Tuning a minibinder against a fibronectin type-III domain protein

The starting design is a helical minibinder of 63 residues with no reliably predicted position on its target, a fibronectin type-III domain-containing protein from Euteleosteomorpha. The target sequence may represent just one domain of that protein.

Starting design: MPLRLEERMTDLLRAAQRGRVSPREARREFEALAREVRREMPDPDEAERDIAQYAAFLRRVLA

Target: IGPGLTNITISIECLILHSTAVPTAPPQSVTIQSSTATQLDVTWSPPPLDSQNGDIQGYKIYFWEFQLQNETERLRTMFLPELGVKIKNLTGYTTYMISVAAFNAAGDGPRSPPTRGRTQQAGKGHA

Computed backbone of the complex, before any changes:
Amino acid sequence: IGPGLTNITISIECLILHSTAVPTAPPQSVTIQSSTATQLDVTWSPPPLDSQNGDIQGYKIYFWEFQLQNETERLRTMFLPELGVKIKNLTGYTTYMISVAAFNAAGDGPRSPPTRGRTQQAGKGHA
Amino acid sequence: MPLRLEERMTDLLRAAQRGRVSPREARREFEALAREVRREMPDPDEAERDIAQYAAFLRRVLA
């Protein structure tokens, strides 16, 4: 009796305090394609449905040069229905790390494990 | 965009979603942030694309 009422009360209070909890898992299947010397194409899948904790509104894509996160990290935000982004203005033949988080109305979920991608050599994509 | 500007833009959108700022205040703050984004982003086409996405989302929130 007491444990059941306590559990219900705790659940209600959690729902009230976090009317929509942040996502609890990152986007899945983050994939990077090296399209030009200055661009990487990133795609991903939504987090598992049971971890979204409300309607996903979009994704935050963090990217930085390998081993230079504090100096070079930038952020690109994509809103639904987008499940991909073309990251431009990158340095040629350079390794970038990319991490993606989903967000809902309550805020941001966890970032995916960083995924490595390298831009092409300069001159290959020259038109 | 720089993380600092992204955080400020996200904070503004959440404040608008929660009714913590008026629509007029939200639009005014958005315009100021958009000007900063244009100054700091090297590719103006990418800057305008980012700004347009935030603007569209803000319009949905304020509707």
């Amino acid at each position: 009796i007491g444990p059941g009422l306590t559990n219900i009360t705790i659940s209600i209070e959690c729902l009230i305090l976090h009317s929509t909890a942040v996502p609890t898992a990152p986007p899945q299947s983050v994939t990077i394609q090296s399209s030009t010397a200055t661009q990487l194409d990133v795609t991903w899948s939504p987090p598992p449905l049971d971890s979204q904790n409300g309607d996903i509104q979009g994704y935050k894509i963090y990217f930085w040069e390998f081993q230079l996160q504090n100096e070079t990290e930038r952020l690109r935000t994509m809103f639904l229905p987008e499940l991909g982004v073309k990251i431009k203005n990158l340095t040629g033949y350079t390794t970038y790390m990319i991490s993606v988080a989903a967000f809902n109305a309550a805020g941001d979920g966890p970032r995916s494990p960083p995924t490595r991608g390298r831009t092409q050599q300069a001159g290959k994509g020259h038109a | 965009m720089p993380l600092r500007l992204e955080e400020r833009m996200t904070d503004l959108l959440r404040a608008a979603q929660r009714g913590r700022v008026s629509p007029r205040e939200a639009r005014r703050e958005f315009e100021a942030l958009a000007r900063e984004v244009r100054r700091e982003m090297p590719d103006p086409d990418e800057a305008e694309r980012d700004i347009a996405q935030y603007a569209a989302f803000l319009r949905r929130v304020l509707a």

All structures and effects on binding described here are computed predictions, not laboratory measurements. Each variant makes one substitution in the parent sequence, meaning the best binder design so far.

Q: Binder R14, in helix 1, has no dependable contacts in the starting design. Does R14I improve the modelled fit with the target?

A: No, predicted binding worsens. The variant also lacks a settled position, so contacts cannot explain the difference.

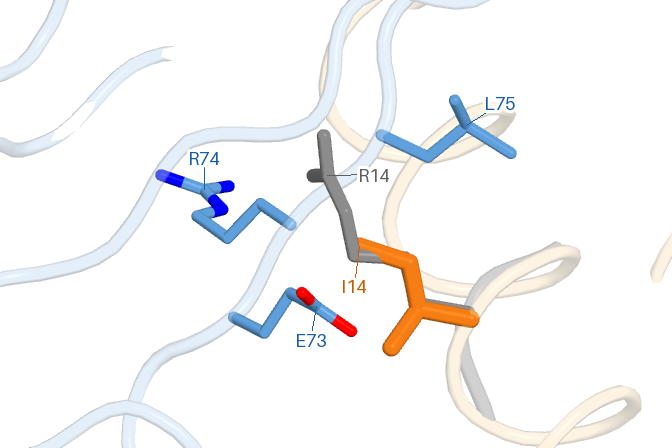
R14I near target E73, R74 and L75, with the old binder laid onto the new pose, the old side chain gray, the new one orange and target residues blue. Each close-up shows one of several predicted models, with close polar atoms joined by dashes; a bond that most other predictions lack is treated as absent in the text.

Q: Binder L3, also in helix 1, likewise has no assignable partner. Should L3G be considered a downgrade from the parent sequence?

A: Yes, a predicted downgrade. Placement remains uncertain, so any reason is tentative, but glycine removes a hydrophobic side chain and tends to loosen helices.

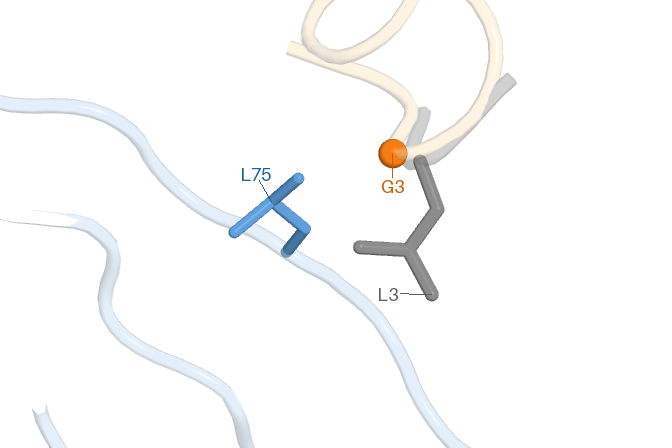
L3G near target L75, with the old binder laid onto the new pose.

Q: Binder E6 is an acidic helix 1 residue with no reliable contacts. Does E6A improve binding, or is it a liability?

A: It improves predicted binding, and E6A enters the parent sequence. The binder now takes a defined position, with A6 resting against target L75. A small nonpolar side chain probably suits that leucine better than a charged one.

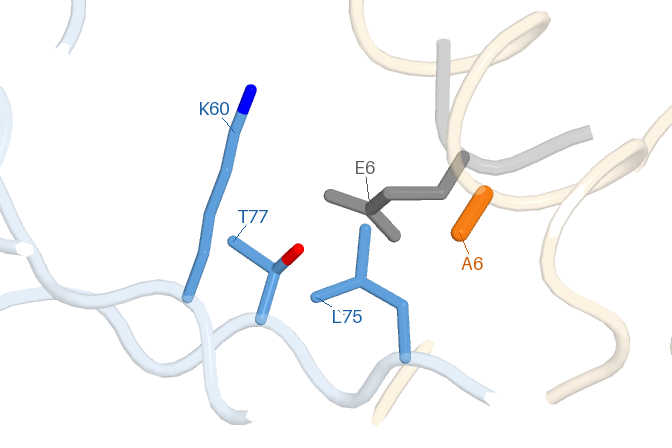
E6A with target K60, L75 and T77.

Q: Binder D43, in a loop, only grazes target N89. True or false: D43E would boost affinity.

A: True, predicted affinity goes up, and D43E is carried forward. E43 lies against N89, although binder D50 stops packing against target R76. The extra methylene plausibly supplies reach while preserving the charge.

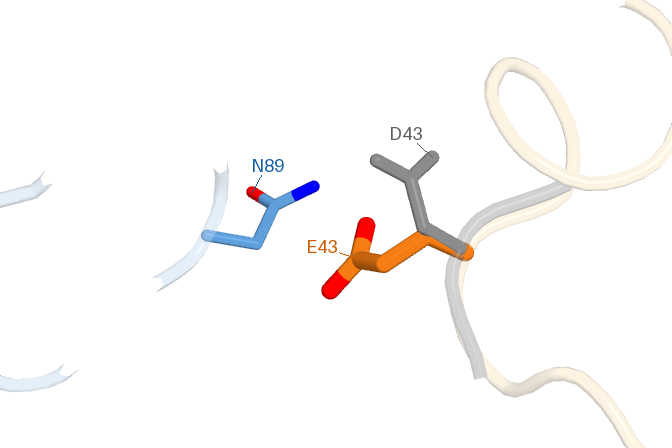
D43E near target N89, with the old binder laid onto the new pose.

Q: Binder Q17, in helix 1, hydrogen-bonds to target Q57. Quick check on Q17H: gain, loss, or wash?

A: A predicted loss. H17 merely brushes target Q57 and A105. Its stiffer ring may be unable to reach the bonding position available to glutamine's flexible amide.

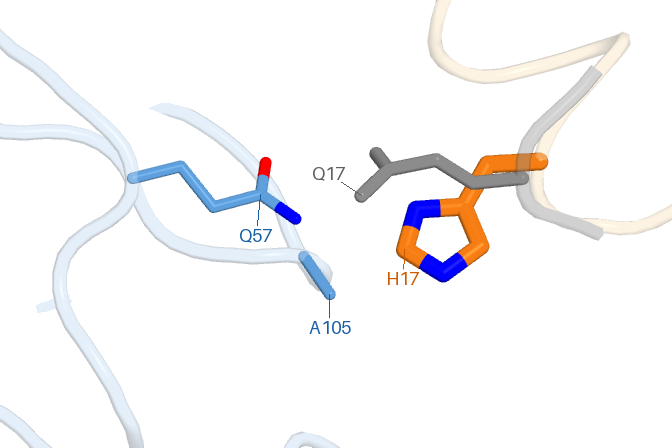
Q17H with target Q57 and A105.

Q: Binder E46, in helix 3, hydrogen-bonds to target N89. Is E46A worth making?

A: Probably not; binding is predicted to fall. A46 keeps only faint contact with N89. Its methyl group cannot accept a hydrogen bond from the target's amide, which is the likely cost.

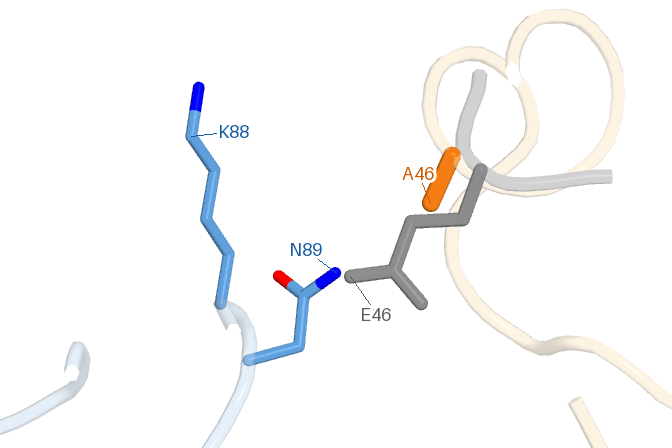
E46A with target K88 and N89.

Q: With the binder now positioned, its L3 nestles against target Y62, E73, R74 and L75. Does L3A improve complementarity?

A: No, modelled binding worsens. A3 loses Y62 and only skims the others. Alanine, like glycine earlier, seems too small to cover this partly hydrophobic patch.

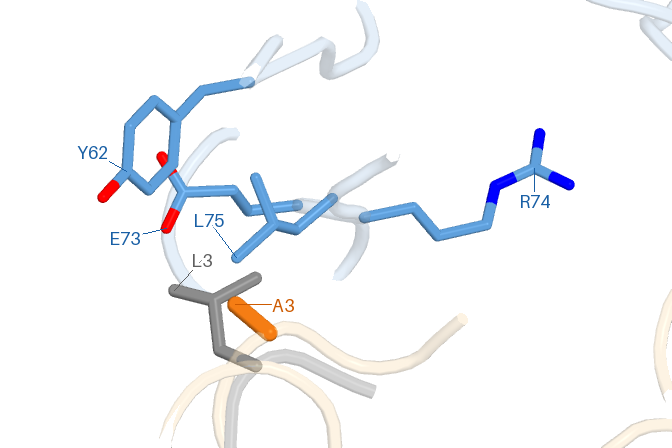
L3A with target Y62, E73, R74 and L75.

Q: Binder F57, in helix 3, rests on target Q57 and F79. Would F57M count as a downgrade?

A: Yes, a downgrade in the prediction. M57 keeps the contact with target F79 but loses target Q57. A flexible chain probably spans these neighbors less well than a broad ring.

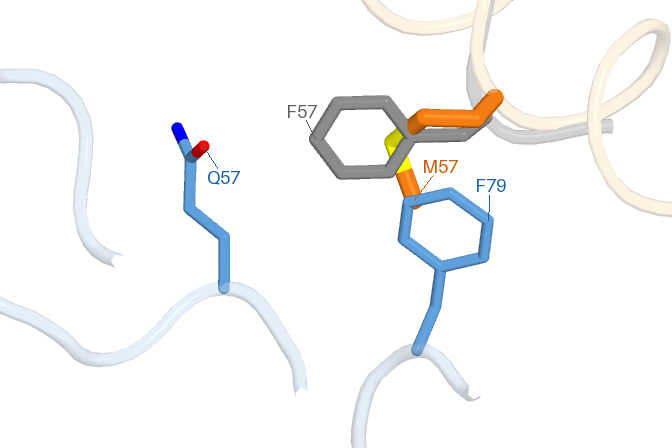
F57M with target Q57 and F79.

Q: The binder's loop residue E43 leans on target N89. Does E43S help binding, or is it a liability?

A: It is a predicted liability, even though S43 forms a hydrogen bond to N89. Both serine and aspartate fare worse than glutamate, suggesting that packing by a longer side chain matters more here than this bond.

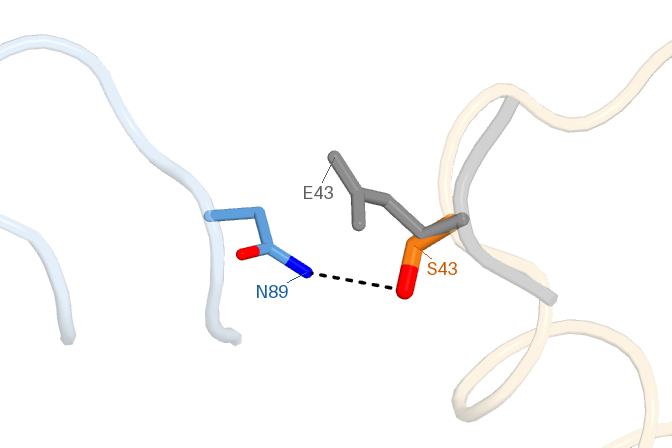
E43S with target N89.

Q: Binder T10, in helix 1, sits against target K60 and hydrogen-bonds to it. True or false: T10Q would raise affinity.

A: False; computed affinity goes down. Q10 packs against target K60 and F103, and binder E46 gains contact with target K88, but the hydrogen bond to K60 disappears. The added packing apparently fails to make up for threonine's well-placed hydroxyl.

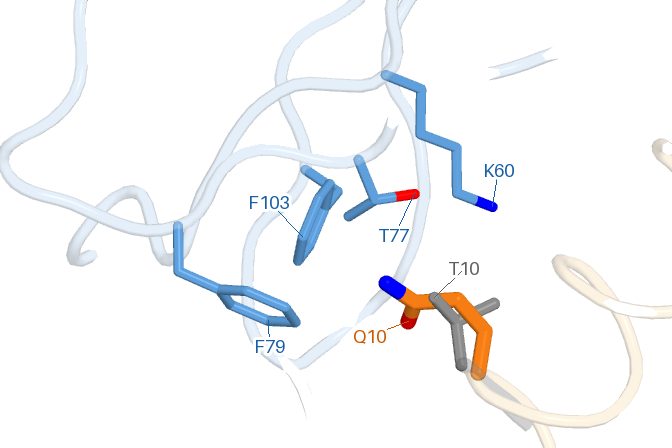
T10Q with target K60, T77, F79 and F103.

Q: Binder R14 now forms a salt bridge with target D108. Is R14H a gain, a loss, or a wash?

A: A loss in predicted binding. H14 makes only glancing contact with target Q57, F103, N104, A105, G107 and D108. Shorter and mostly uncharged, histidine is probably a poor partner for the acidic D108.

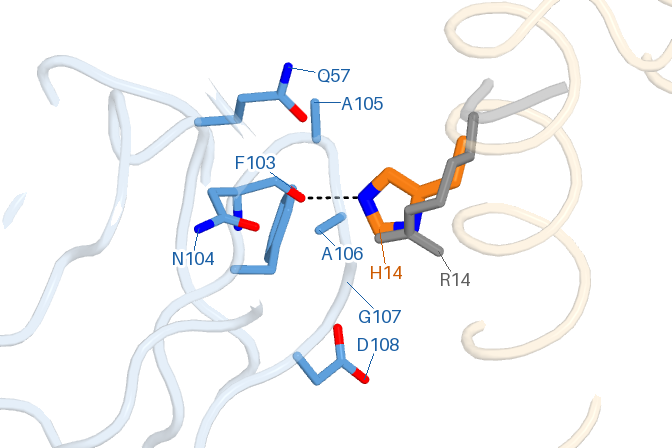
R14H with target Q57 and F103 through D108.

Q: Binder Y54, in helix 3, hydrogen-bonds to target T77 and presses against T77 and F79. Is Y54F worth a try?

A: Probably not; binding is predicted to fall sharply. The binder can no longer be placed with confidence. Since only a hydroxyl is removed, its bond to T77 appears to be an important anchor.

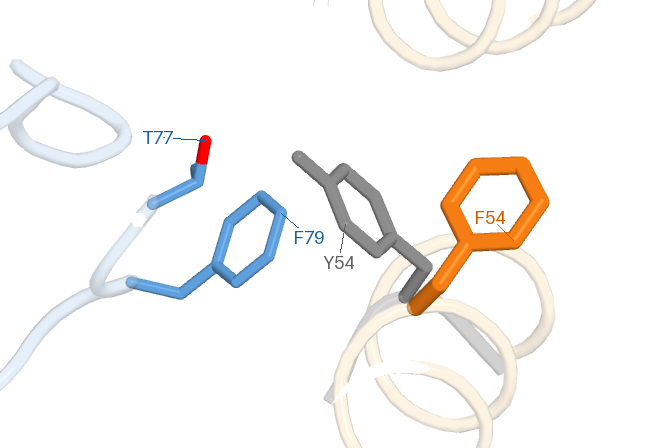
Y54F near target T77 and F79, with the variant laid onto the earlier design's pose.

Q: Binder D50, in helix 3, makes a salt bridge with target R76. Does D50E improve the fit at the interface?

A: Yes, predicted binding improves greatly, and D50E joins E6A and D43E in the parent sequence. E50 keeps the salt bridge and also packs against R76. The longer side chain likely lets it lie alongside the arginine while still pairing charges.

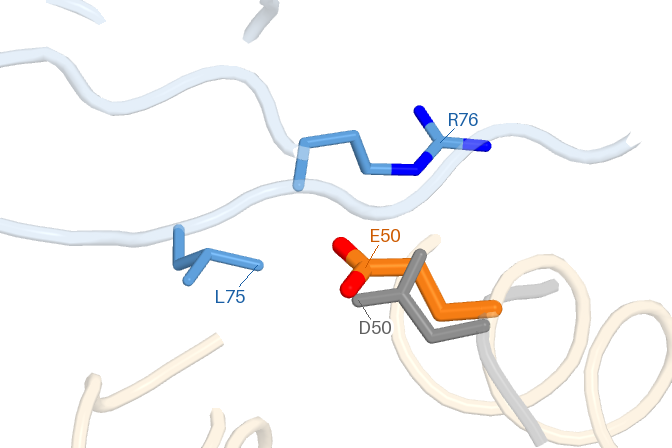
D50E with target L75 and R76.

Q: Binder F57 still touches target Q57 and F79. Should we regard F57L as a downgrade from the new parent sequence?

A: Yes, a large predicted downgrade. L57 retains only F79, while packing is also lost between binder E43 and target N89 and between binder Y54 and target F79. Together with the methionine result, this suggests that hydrophobicity alone cannot replace the aromatic ring.

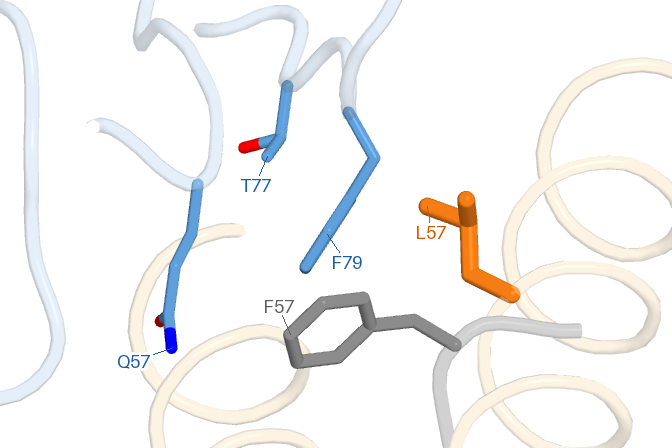
F57L with target Q57, T77 and F79.

Q: Binder M1, in the N-terminal loop, shares a backbone-to-backbone hydrogen bond with target L75. Is M1V an improvement or a liability?

A: It is a major liability for predicted binding. V1 keeps the backbone bond, but binder Q53 loses its hydrogen bond to target R76. The local contacts do not explain so large a drop, and the effect may be indirect.

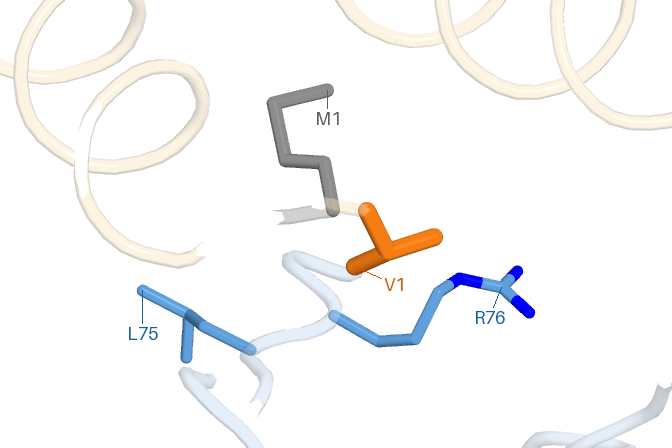
M1V with target L75 and R76.

Q: Binder Y54 holds its ring against target T77 and F79 and hydrogen-bonds to T77. True or false: Y54R would strengthen binding.

A: False; expected affinity drops steeply, and the binder has no dependable placement. Arginine can donate hydrogen bonds but lacks the ring. Read alongside Y54F, this suggests that the site needs ring and hydroxyl together.

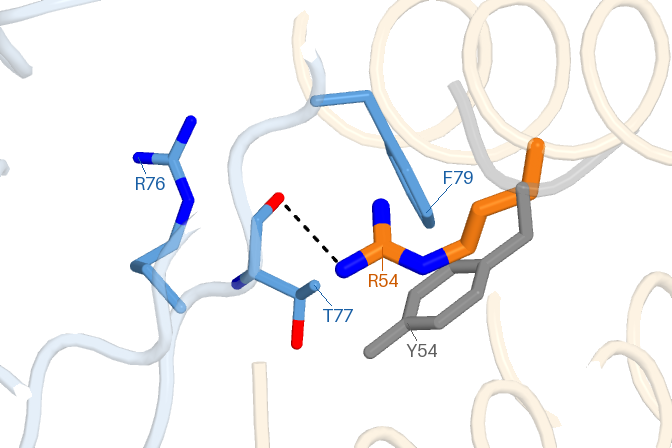
Y54R near target R76, T77 and F79.

Q: Binder Q53, in helix 3, hydrogen-bonds to target R76 and lies against M78 and F79. What about Q53F: gain, loss, or wash?

A: A large computed loss. F53 packs against target R76 and M78 without the hydrogen bond, and the binder shifts. Binder T10 stops packing against target K60, as does binder E43 against target N89, and binder R18 loses its bond to the backbone of target A106. The bulky, nonpolar ring seems to fit only at the expense of the wider interface.

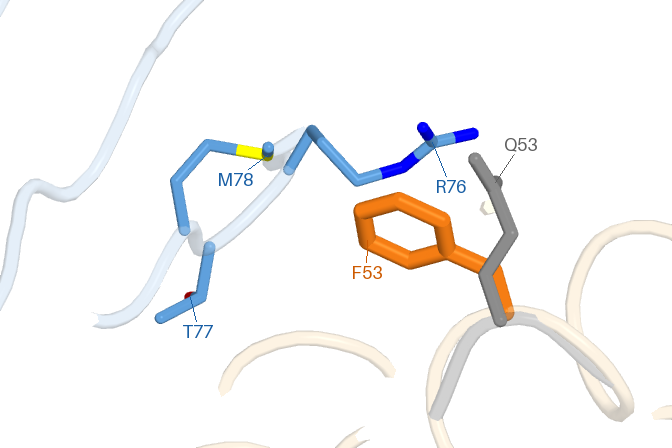
Q53F near target R76, T77 and M78, with the old binder laid onto the new pose.

Q: In the current parent sequence, binder L3 is tucked against target Y62 and L75. Would L3D be worthwhile?

A: Probably not; a steep fall in binding is predicted. The binder's position becomes uncertain. A short, charged side chain likely suits these hydrophobic neighbors poorly, and glycine, alanine and aspartate all point to a need for leucine's nonpolar bulk.

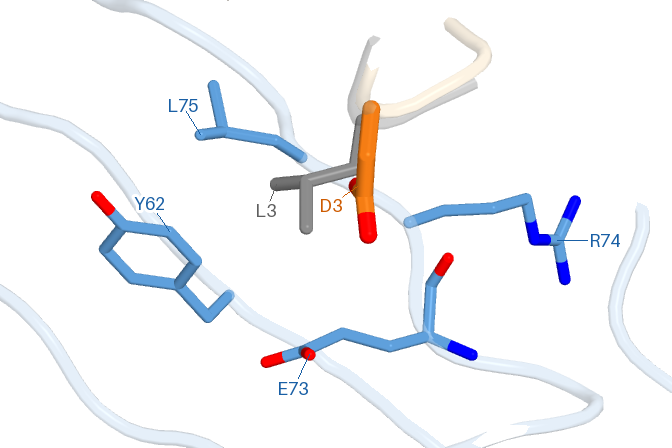
L3D near target Y62, E73, R74 and L75, with the variant laid onto the earlier design's pose.

Q: Binder L13, within helix 1, rests against target F79. Does L13P make the surfaces more complementary?

A: No, predicted binding becomes far worse. P13 has no consistent target contact, and the binder shifts. Binder T10 gains packing with target F103, but binder R18 loses its bond to the target A106 backbone. Target R76 also loses its packing with binder E50 and its hydrogen bond with binder Q53. Proline lacks the backbone amide hydrogen that a helix uses, so it probably distorts helix 1.

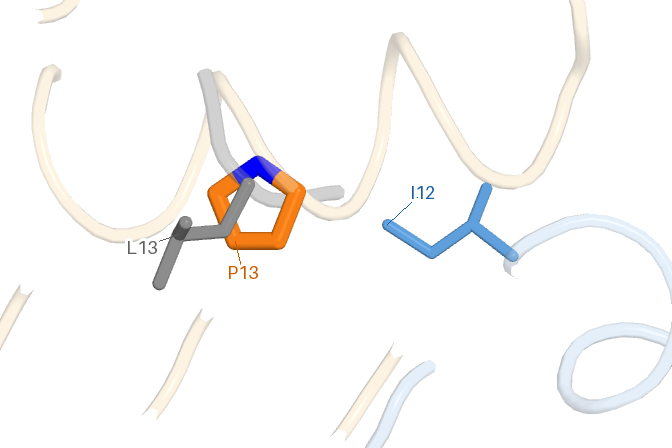
L13P near target I12, with the old binder laid onto the new pose.

The best design overall is E6A+D43E+D50E. It is predicted to bind far better than the starting design, and its interface is modelled with confidence.

Final design: MPLRLAERMTDLLRAAQRGRVSPREARREFEALAREVRREMPEPDEAEREIAQYAAFLRRVLA

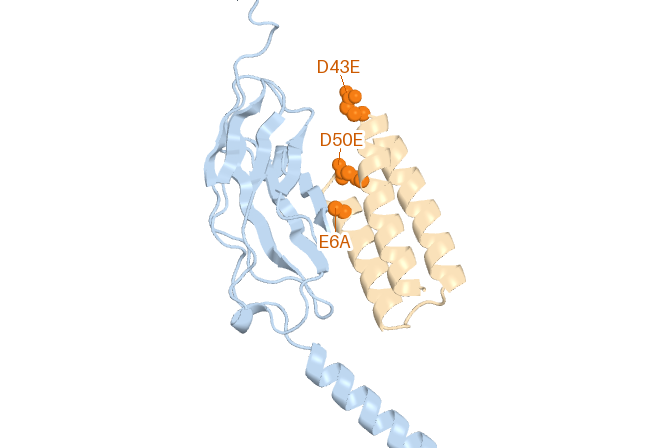
The whole final complex, with the target pale blue, the binder pale orange and the side chains that differ from the start as orange spheres.

The predictions favor a binder that covers the hydrophobic residues on the target's strands. Target Y62 and L75 call for a bulky nonpolar residue like binder L3, with a small one like A6 alongside on L75. Target F79 gathers binder L13, Q53, Y54 and F57. Here the preferred side chains are tyrosine at 54 to bond with target T77, an aromatic ring at 57, and glutamine at 53 to bond with target R76.

Around this core, the predictions favor polar side chains of the appropriate length: glutamate at binder position 50 for target R76, glutamates at 43 and 46 for target N89, threonine at 10 for target K60, and arginine at 14 for target D108. Binder M1 bonds to the target backbone at L75, and binder R18 does so at A105 and A106. Methionine is preferred to valine at binder position 1, and glutamine to histidine at 17.

The changes to avoid, on these predictions, are shrinking or charging binder position 3, restoring glutamate at 6, putting proline at 13, giving up the rings at 54 and 57, and trading the hydrogen bonds at 10 and 53 for bulk.